The target is the PTS system N-acetylgalactosamine-specific IIA component from Bacillota.

Target sequence: MIGCIVTGHGEFAGGLAQALTMIAGEQEHFELVPFRETEPLDGFAERMKAALQRLLGQTDGVLIFTDLLGGTPFRTAMLAAAGHENVAVLTGTNLPMLIEIGLMRSAQSDVQALARTAEEAGRAGIQAARLEPGGSAPPSGAGSDDDSEGI

Starting minibinder sequence: GEEERKREVRALIRRMAARLMRLADRAVREYRAAEARGSVGEMERVKAKYKSEVRRVKERVDRAQ

Predicted starting complex, target first:
């Protein structure tokens, strides 16, 4: 089991967590540490450290997902992770990254390997989409909506 | 070998992530229809069905890892 922290400016962490729950259901060993512009840095840092310590006591390691490289959430996460070989920090967090990690992490114990997978998943989830010109809408529902898979 | 197995597992995870998105969209539609009918019982059954579907997807991924 690898635990997760999501941190970012304003509603970043809360918005992503809500979308993840809507798609992939409730998440165990998963904590939010939002950063608000009016919050003292020491209070934010203590909440990050407390979340990390709770998760490290219950898991094999922790991934910390941050919004922006070099921002306050990122720098605070890097300071909290310092001295822990089983903690890794990600930047540029997106929903594809969280969905794939949410499916994998219960059976993982190598946080550094999982962090590399998260980076790959996040990059693979980013594409400049293009609609085909020509007057026909793409067939909606033409993909398999297979709800017969059980086991 | 080991690198090929990891690629196969990653491909399964991507397919299961896509399946979850389709299941979530259907569950939202069914829940909104039940809500429009004022049926709390149907709303709860839609939620329970969706939770069971999510659990089965996670179990399939866990077995493959």

All structures and changes in binding described here are computed predictions, not measurements.

Trial 1. The starting design is the current lead, and its R14, in helix 1, forms a salt bridge with target E120. If it acquires R14I, which way does binding move?

Result: Downward, by prediction. The variant cannot be placed reliably on the target. Isoleucine is short and uncharged, so losing the pairing with E120 is the likely cost.

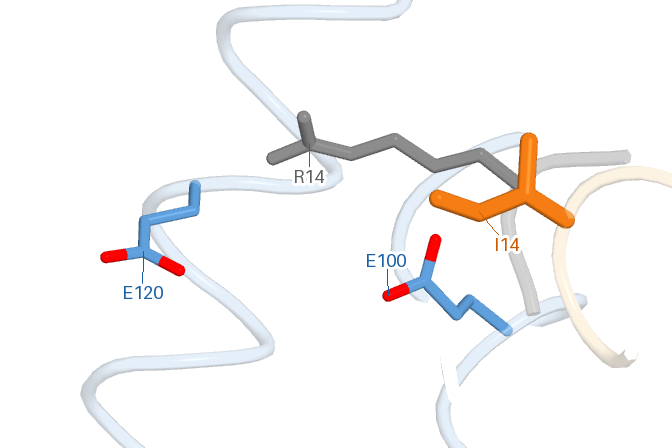
R14I beside target E100 and E120, with the old side chain gray, the new one orange and target residues blue. Each close-up shows one of several predicted models, with close polar atoms joined by dashes; some don't hold up in repeat predictions, and the text doesn't count them.

Trial 2. Binder R56, in helix 2, has no consistent contact with the target. Does R56P compromise binding relative to the current lead?

Result: Yes, predicted binding suffers, and no dependable bound arrangement emerges. Proline lacks the backbone hydrogen-bond donor that a helix needs, so it probably distorts helix 2.

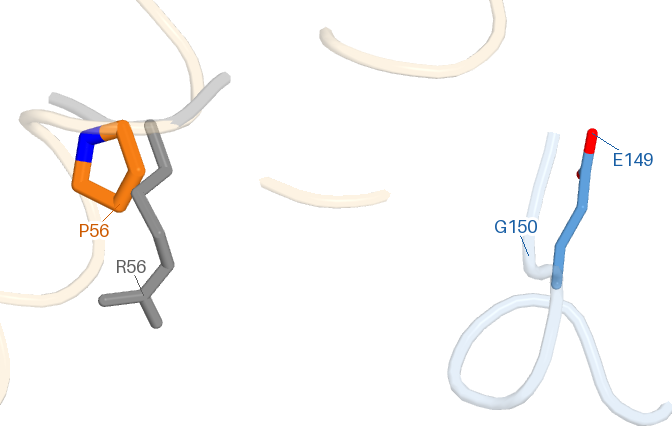
R56P with target E149 and G150.

Trial 3. Binder R10, in helix 1, forms salt bridges with target E100 and E120 and rests against T117. Would R10G strengthen the binder's grip?

Result: No, the grip is expected to weaken. Where the variant sits is uncertain. Glycine removes the charge facing these glutamates and tends to loosen helices, and either effect could contribute.

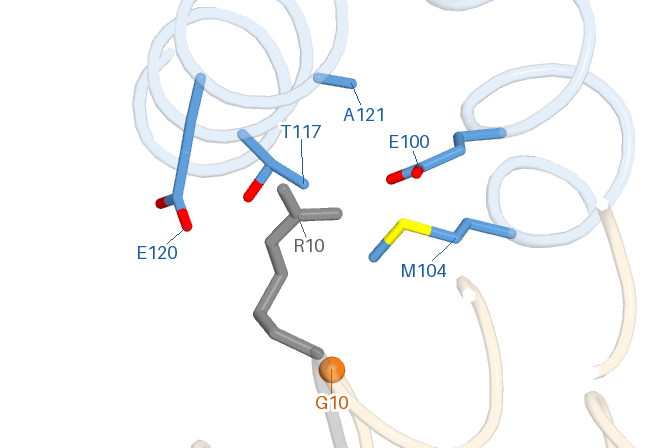
R10G with target E100, M104, T117, E120 and A121.

Trial 4. Is R56K, at the binder's helix 2 position with no regular target partner, a gain or a loss for binding?

Result: Seemingly neither in the prediction, so the starting design remains the current lead. Lysine finds no lasting contact either. Its tolerance suggests that proline's problem lies in the backbone.

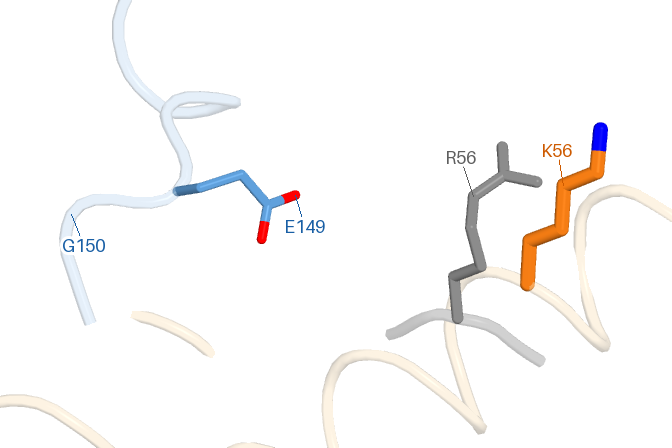
R56K with target E149 and G150.

Trial 5. Binder R10 contacts target E100, E120 and T117. In helix 2, K58 hydrogen-bonds to the backbone of target A24 and E26, while R63 grazes target I151. If the current lead acquires R10L, K58I and R63A, where does binding go?

Result: Far downward, as computed, with no trustworthy placement on the target. Leucine and isoleucine cannot reproduce the polar contacts of R10 and K58. That may explain the drop, although no substitution's share can be separated.

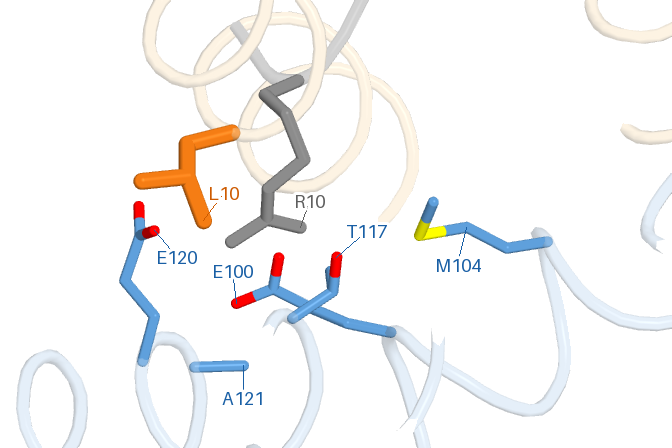
R10L, with the variant laid onto the earlier design's pose, near target E100, T117 and E120.

Trial 6. Binder I13, in helix 1, nestles against target E100, L103 and M104. Does I13V compromise binding?

Result: No, it is a predicted improvement, and the variant becomes the current lead. V13 keeps the same partners, and binder R22 gains packing and a salt bridge with target D146. The smaller branched side chain may fit more comfortably, though the unchanged local contacts do not show why.

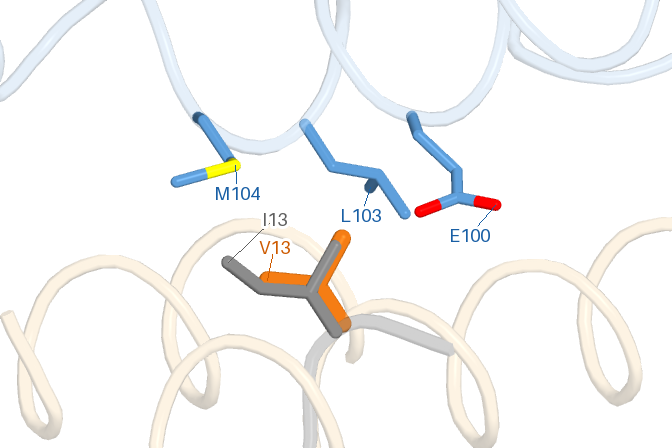
I13V with target E100, L103 and M104.

Trial 7. Binder E53, in helix 2, makes no sustained target contact. Would E53Q tighten the binder's hold?

Result: No, modelled binding stays roughly where it is, and the current lead stands. Q53 also has no partner, which may be why removing the charge matters little. Elsewhere, binder R19 gains a salt bridge with target D147, and binder R22 stops packing against target D146.

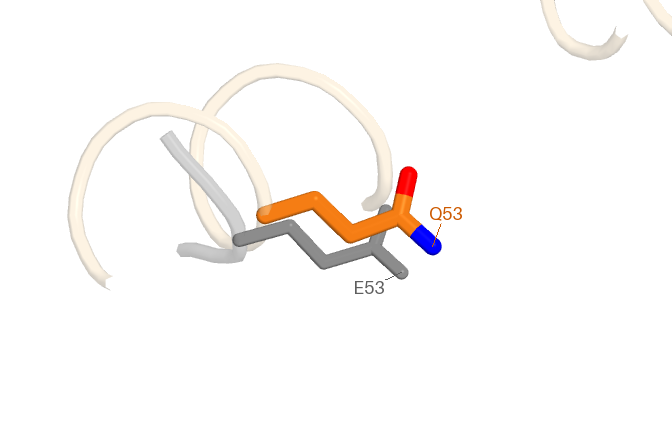
E53Q, with no target residue close enough to be drawn.

Trial 8. Binder V28, in helix 1, only brushes target M22. Is V28L a gain or a loss?

Result: The prediction is a wash, and valine stays. L28 makes no persistent contact, and binder R19 and R22 let go of target D146. Since this carries no evident cost, those D146 contacts seem to contribute little.

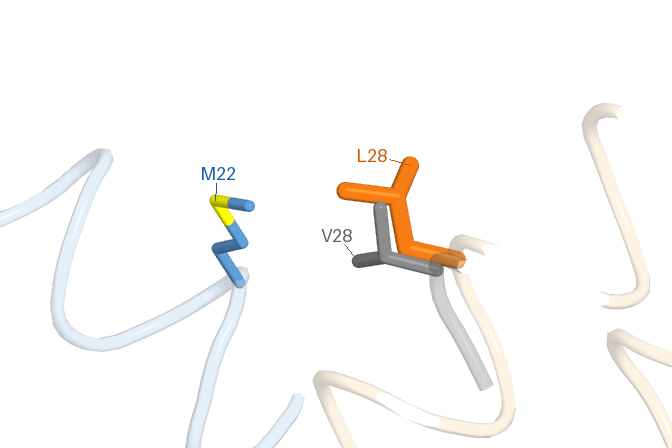
V28L with target M22.

Trial 9. Binder D62, in helix 2, hydrogen-bonds to target S106. Supposing the current lead takes on D62E, which way does binding move?

Result: Probably nowhere; the prediction stays flat and aspartate is retained. The longer E62 merely skims target S106 and A107. Binder R19 and R22 again lose target D146, while R19 pairs with target D147. The S106 hydrogen bond appears either minor or compensated.

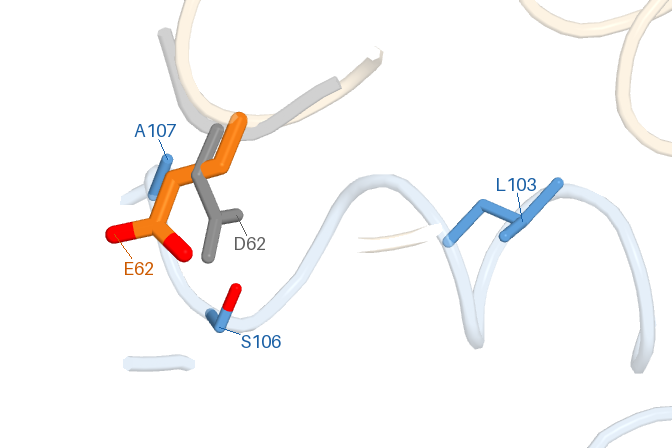
D62E with target L103, S106 and A107.

Trial 10. In helix 1, binder R19 and R22 lean on target D146, R19 hydrogen-bonding to its backbone and R22 forming a salt bridge. The binder's terminal Q65 lies against target M104 and A107 and hydrogen-bonds to Q108 and the M104 backbone. Do R19L, R22Y and Q65M together compromise binding?

Result: Yes, computed binding weakens, and the set is dropped. L19 grazes target S148, Y22 meets target P138 and P139, and M65 packs against target M104, A107 and Q108 without hydrogen bonds. Binder R14 gains a salt bridge with target E100, but binder K58 loses its bond to target E26. Lost polar contacts are a plausible cause, though no single substitution is isolated.

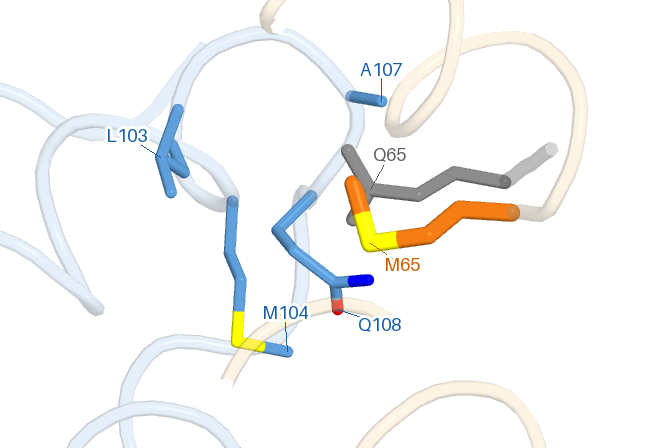
Q65M with target L103, M104, A107 and Q108.

Trial 11. Binder Y50, in helix 2, hydrogen-bonds to the backbone of target M22 and I23. Would Y50H strengthen the grip?

Result: Yes, predicted binding strengthens, and Y50H joins I13V in the current lead. H50 touches those same residues only lightly. Binder R10 gains packing against target M104, while binder R22 loses target D146. The contacts do not readily explain the gain; perhaps the smaller ring is easier to accommodate.

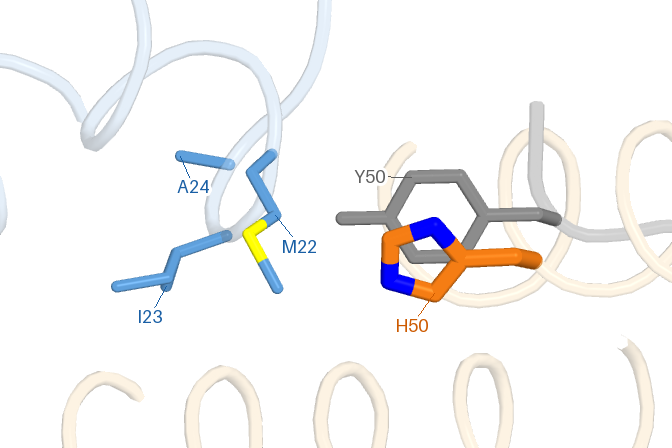
Y50H with target M22, I23 and A24.

Trial 12. In the model of the current lead, binder K58 makes only glancing contact with target L103. Is K58M a gain or a loss?

Result: Seemingly a loss in predicted binding, so lysine stays. M58 packs against target A24 and L103, yet this does not help. Methionine cannot donate the hydrogen bonds that lysine offers the target backbone in other models. That may matter, although the current lead's own contacts do not show it.

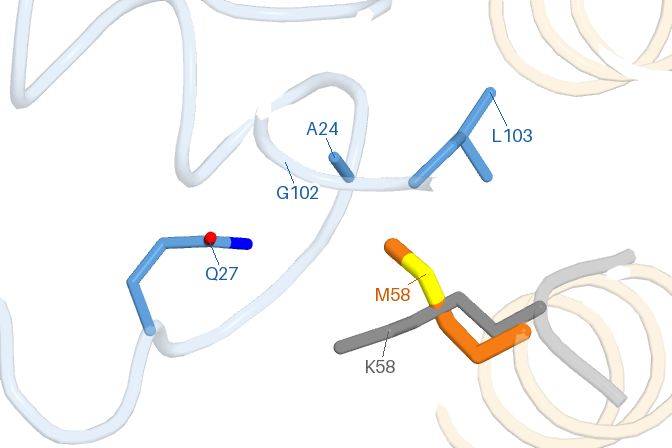
K58M with target A24, Q27, G102 and L103.

Trial 13. In helix 2, binder R60 rests on target I151 and binder R63 brushes it. Binder Q65 has its hydrogen bonds and packing with target M104, A107 and Q108. If the current lead acquires R60I, R63Y and Q65N, which direction does binding take?

Result: Downward, the prediction suggests, and none is kept. I60 and Y63 make no stable target contact. N65 preserves the hydrogen bonds and the contact with A107, but both it and binder R10 lose packing against target M104. Reduced packing around M104 and I151 could account for the decline, with individual contributions unresolved.

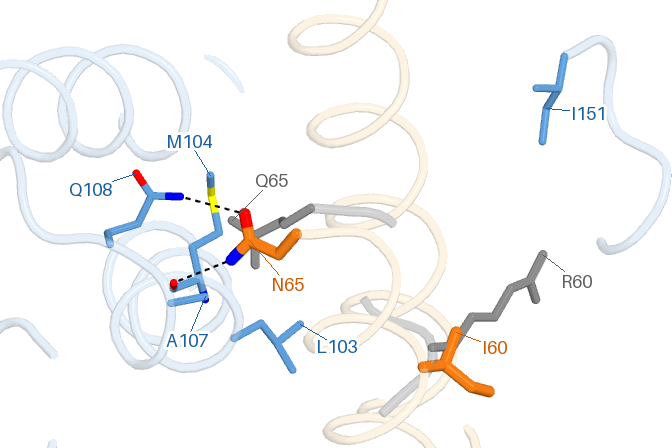
Q65N and R60I with target M104, A107, Q108 and I151.

Trial 14. Binder R19 now forms a salt bridge with target D147. Does R19L alone compromise binding?

Result: No, it is predicted to match the current lead, which stays unchanged. L19 settles against target I151, so nonpolar packing may offset the lost salt bridge. This hints that the loss in trial 10 owes more to R22Y or Q65M, although the surrounding sequence differs.

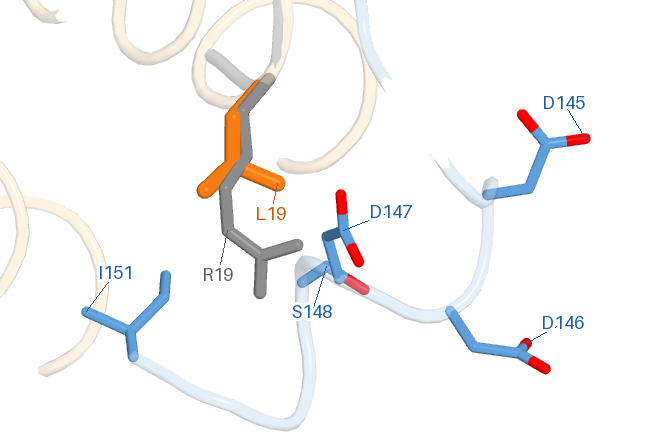
R19L with target D146, D147, S148 and I151.

Trial 15. In the current lead, binder R56 also forms a salt bridge with target D147. Would R56E make the grip firmer?

Result: No, computed binding is about the same, and arginine remains. E56 has no steady partner. Tolerance of a reversed charge suggests that this salt bridge is dispensable, and that position 56 mainly needs to support the helix.

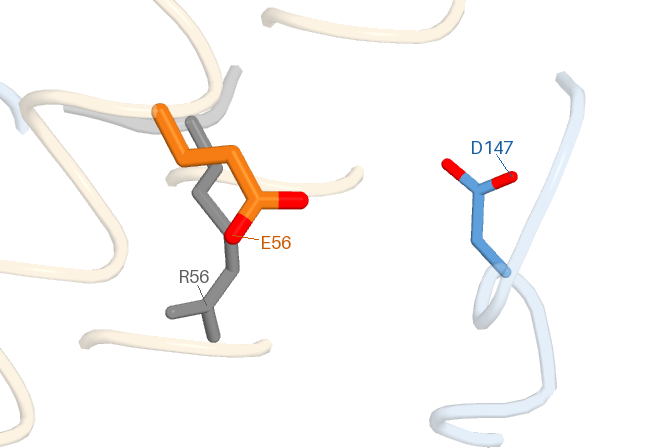
R56E with target D147.

Trial 16. In helix 1, binder R19 pairs with target D147, and binder M21 just reaches target I23. Binder E53 has no regular target contact. Is the combination of R19Y, M21V and E53Q a gain or a loss?

Result: Seemingly a gain in predicted binding, and all three enter the current lead. Y19 hydrogen-bonds to the backbone of target D147 and packs against D147 and I151. V21 lightly touches target I23 and I99, while Q53 stays unengaged. Binder R14 gains packing and a salt bridge with target E100, and binder R10 loses packing against target M104 and T117. Tyrosine's ring and hydroxyl may suit this mixed polar and nonpolar patch, but the credit belongs to the set. E53Q alone is neutral in trial 7, and the others are not tried separately.

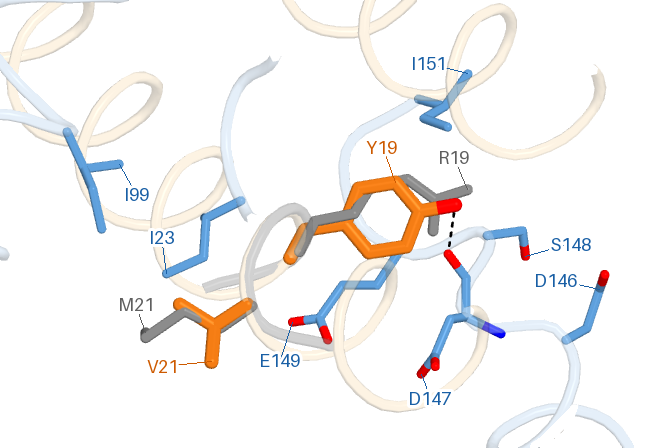
R19Y and M21V with target I23, I99, D147 and I151.

The best design overall carries I13V, R19Y, M21V, Y50H and E53Q. It is predicted to bind far better than the starting design, and its interface is modelled with confidence.

Final sequence: GEEERKREVRALVRRMAAYLVRLADRAVREYRAAEARGSVGEMERVKAKHKSQVRRVKERVDRAQ

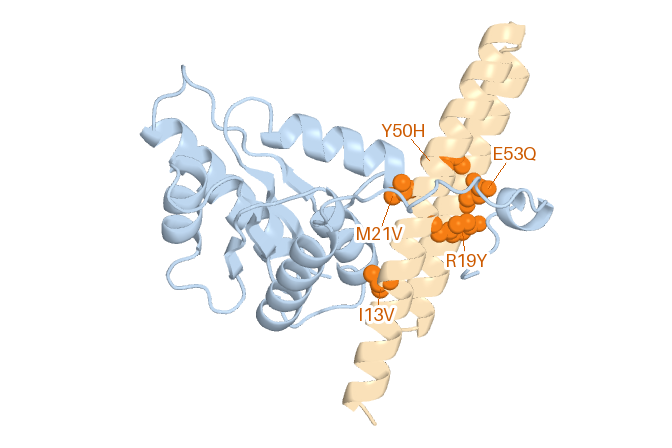
The whole final complex, with the target pale blue, the binder pale orange and side chains that differ from the start as orange spheres.

The predictions favor long, positively charged side chains at binder positions 10 and 14, facing target E100 and E120. Alongside them lies a nonpolar face: binder V13, L20 and V61 meet target L103, binder L20 and V54 meet target A24, and binder A24 meets target I23. Within this face only position 13 is varied, and valine is preferred to isoleucine. Smaller also fares better at binder position 50, where histidine outperforms tyrosine.

Around this face, the predictions favor side chains that can hydrogen-bond to the target backbone: lysine at 58 for target A24 and E26, glutamine at 65 for target M104, and tyrosine at 19 for target D147. The evidence for the last two comes only from combined substitutions. Binder positions 28, 53, 56 and 62 accept conservative changes with little predicted effect.

The changes to avoid, by these predictions, are removing the arginines at 10 and 14, making position 58 nonpolar, and putting proline within helix 2.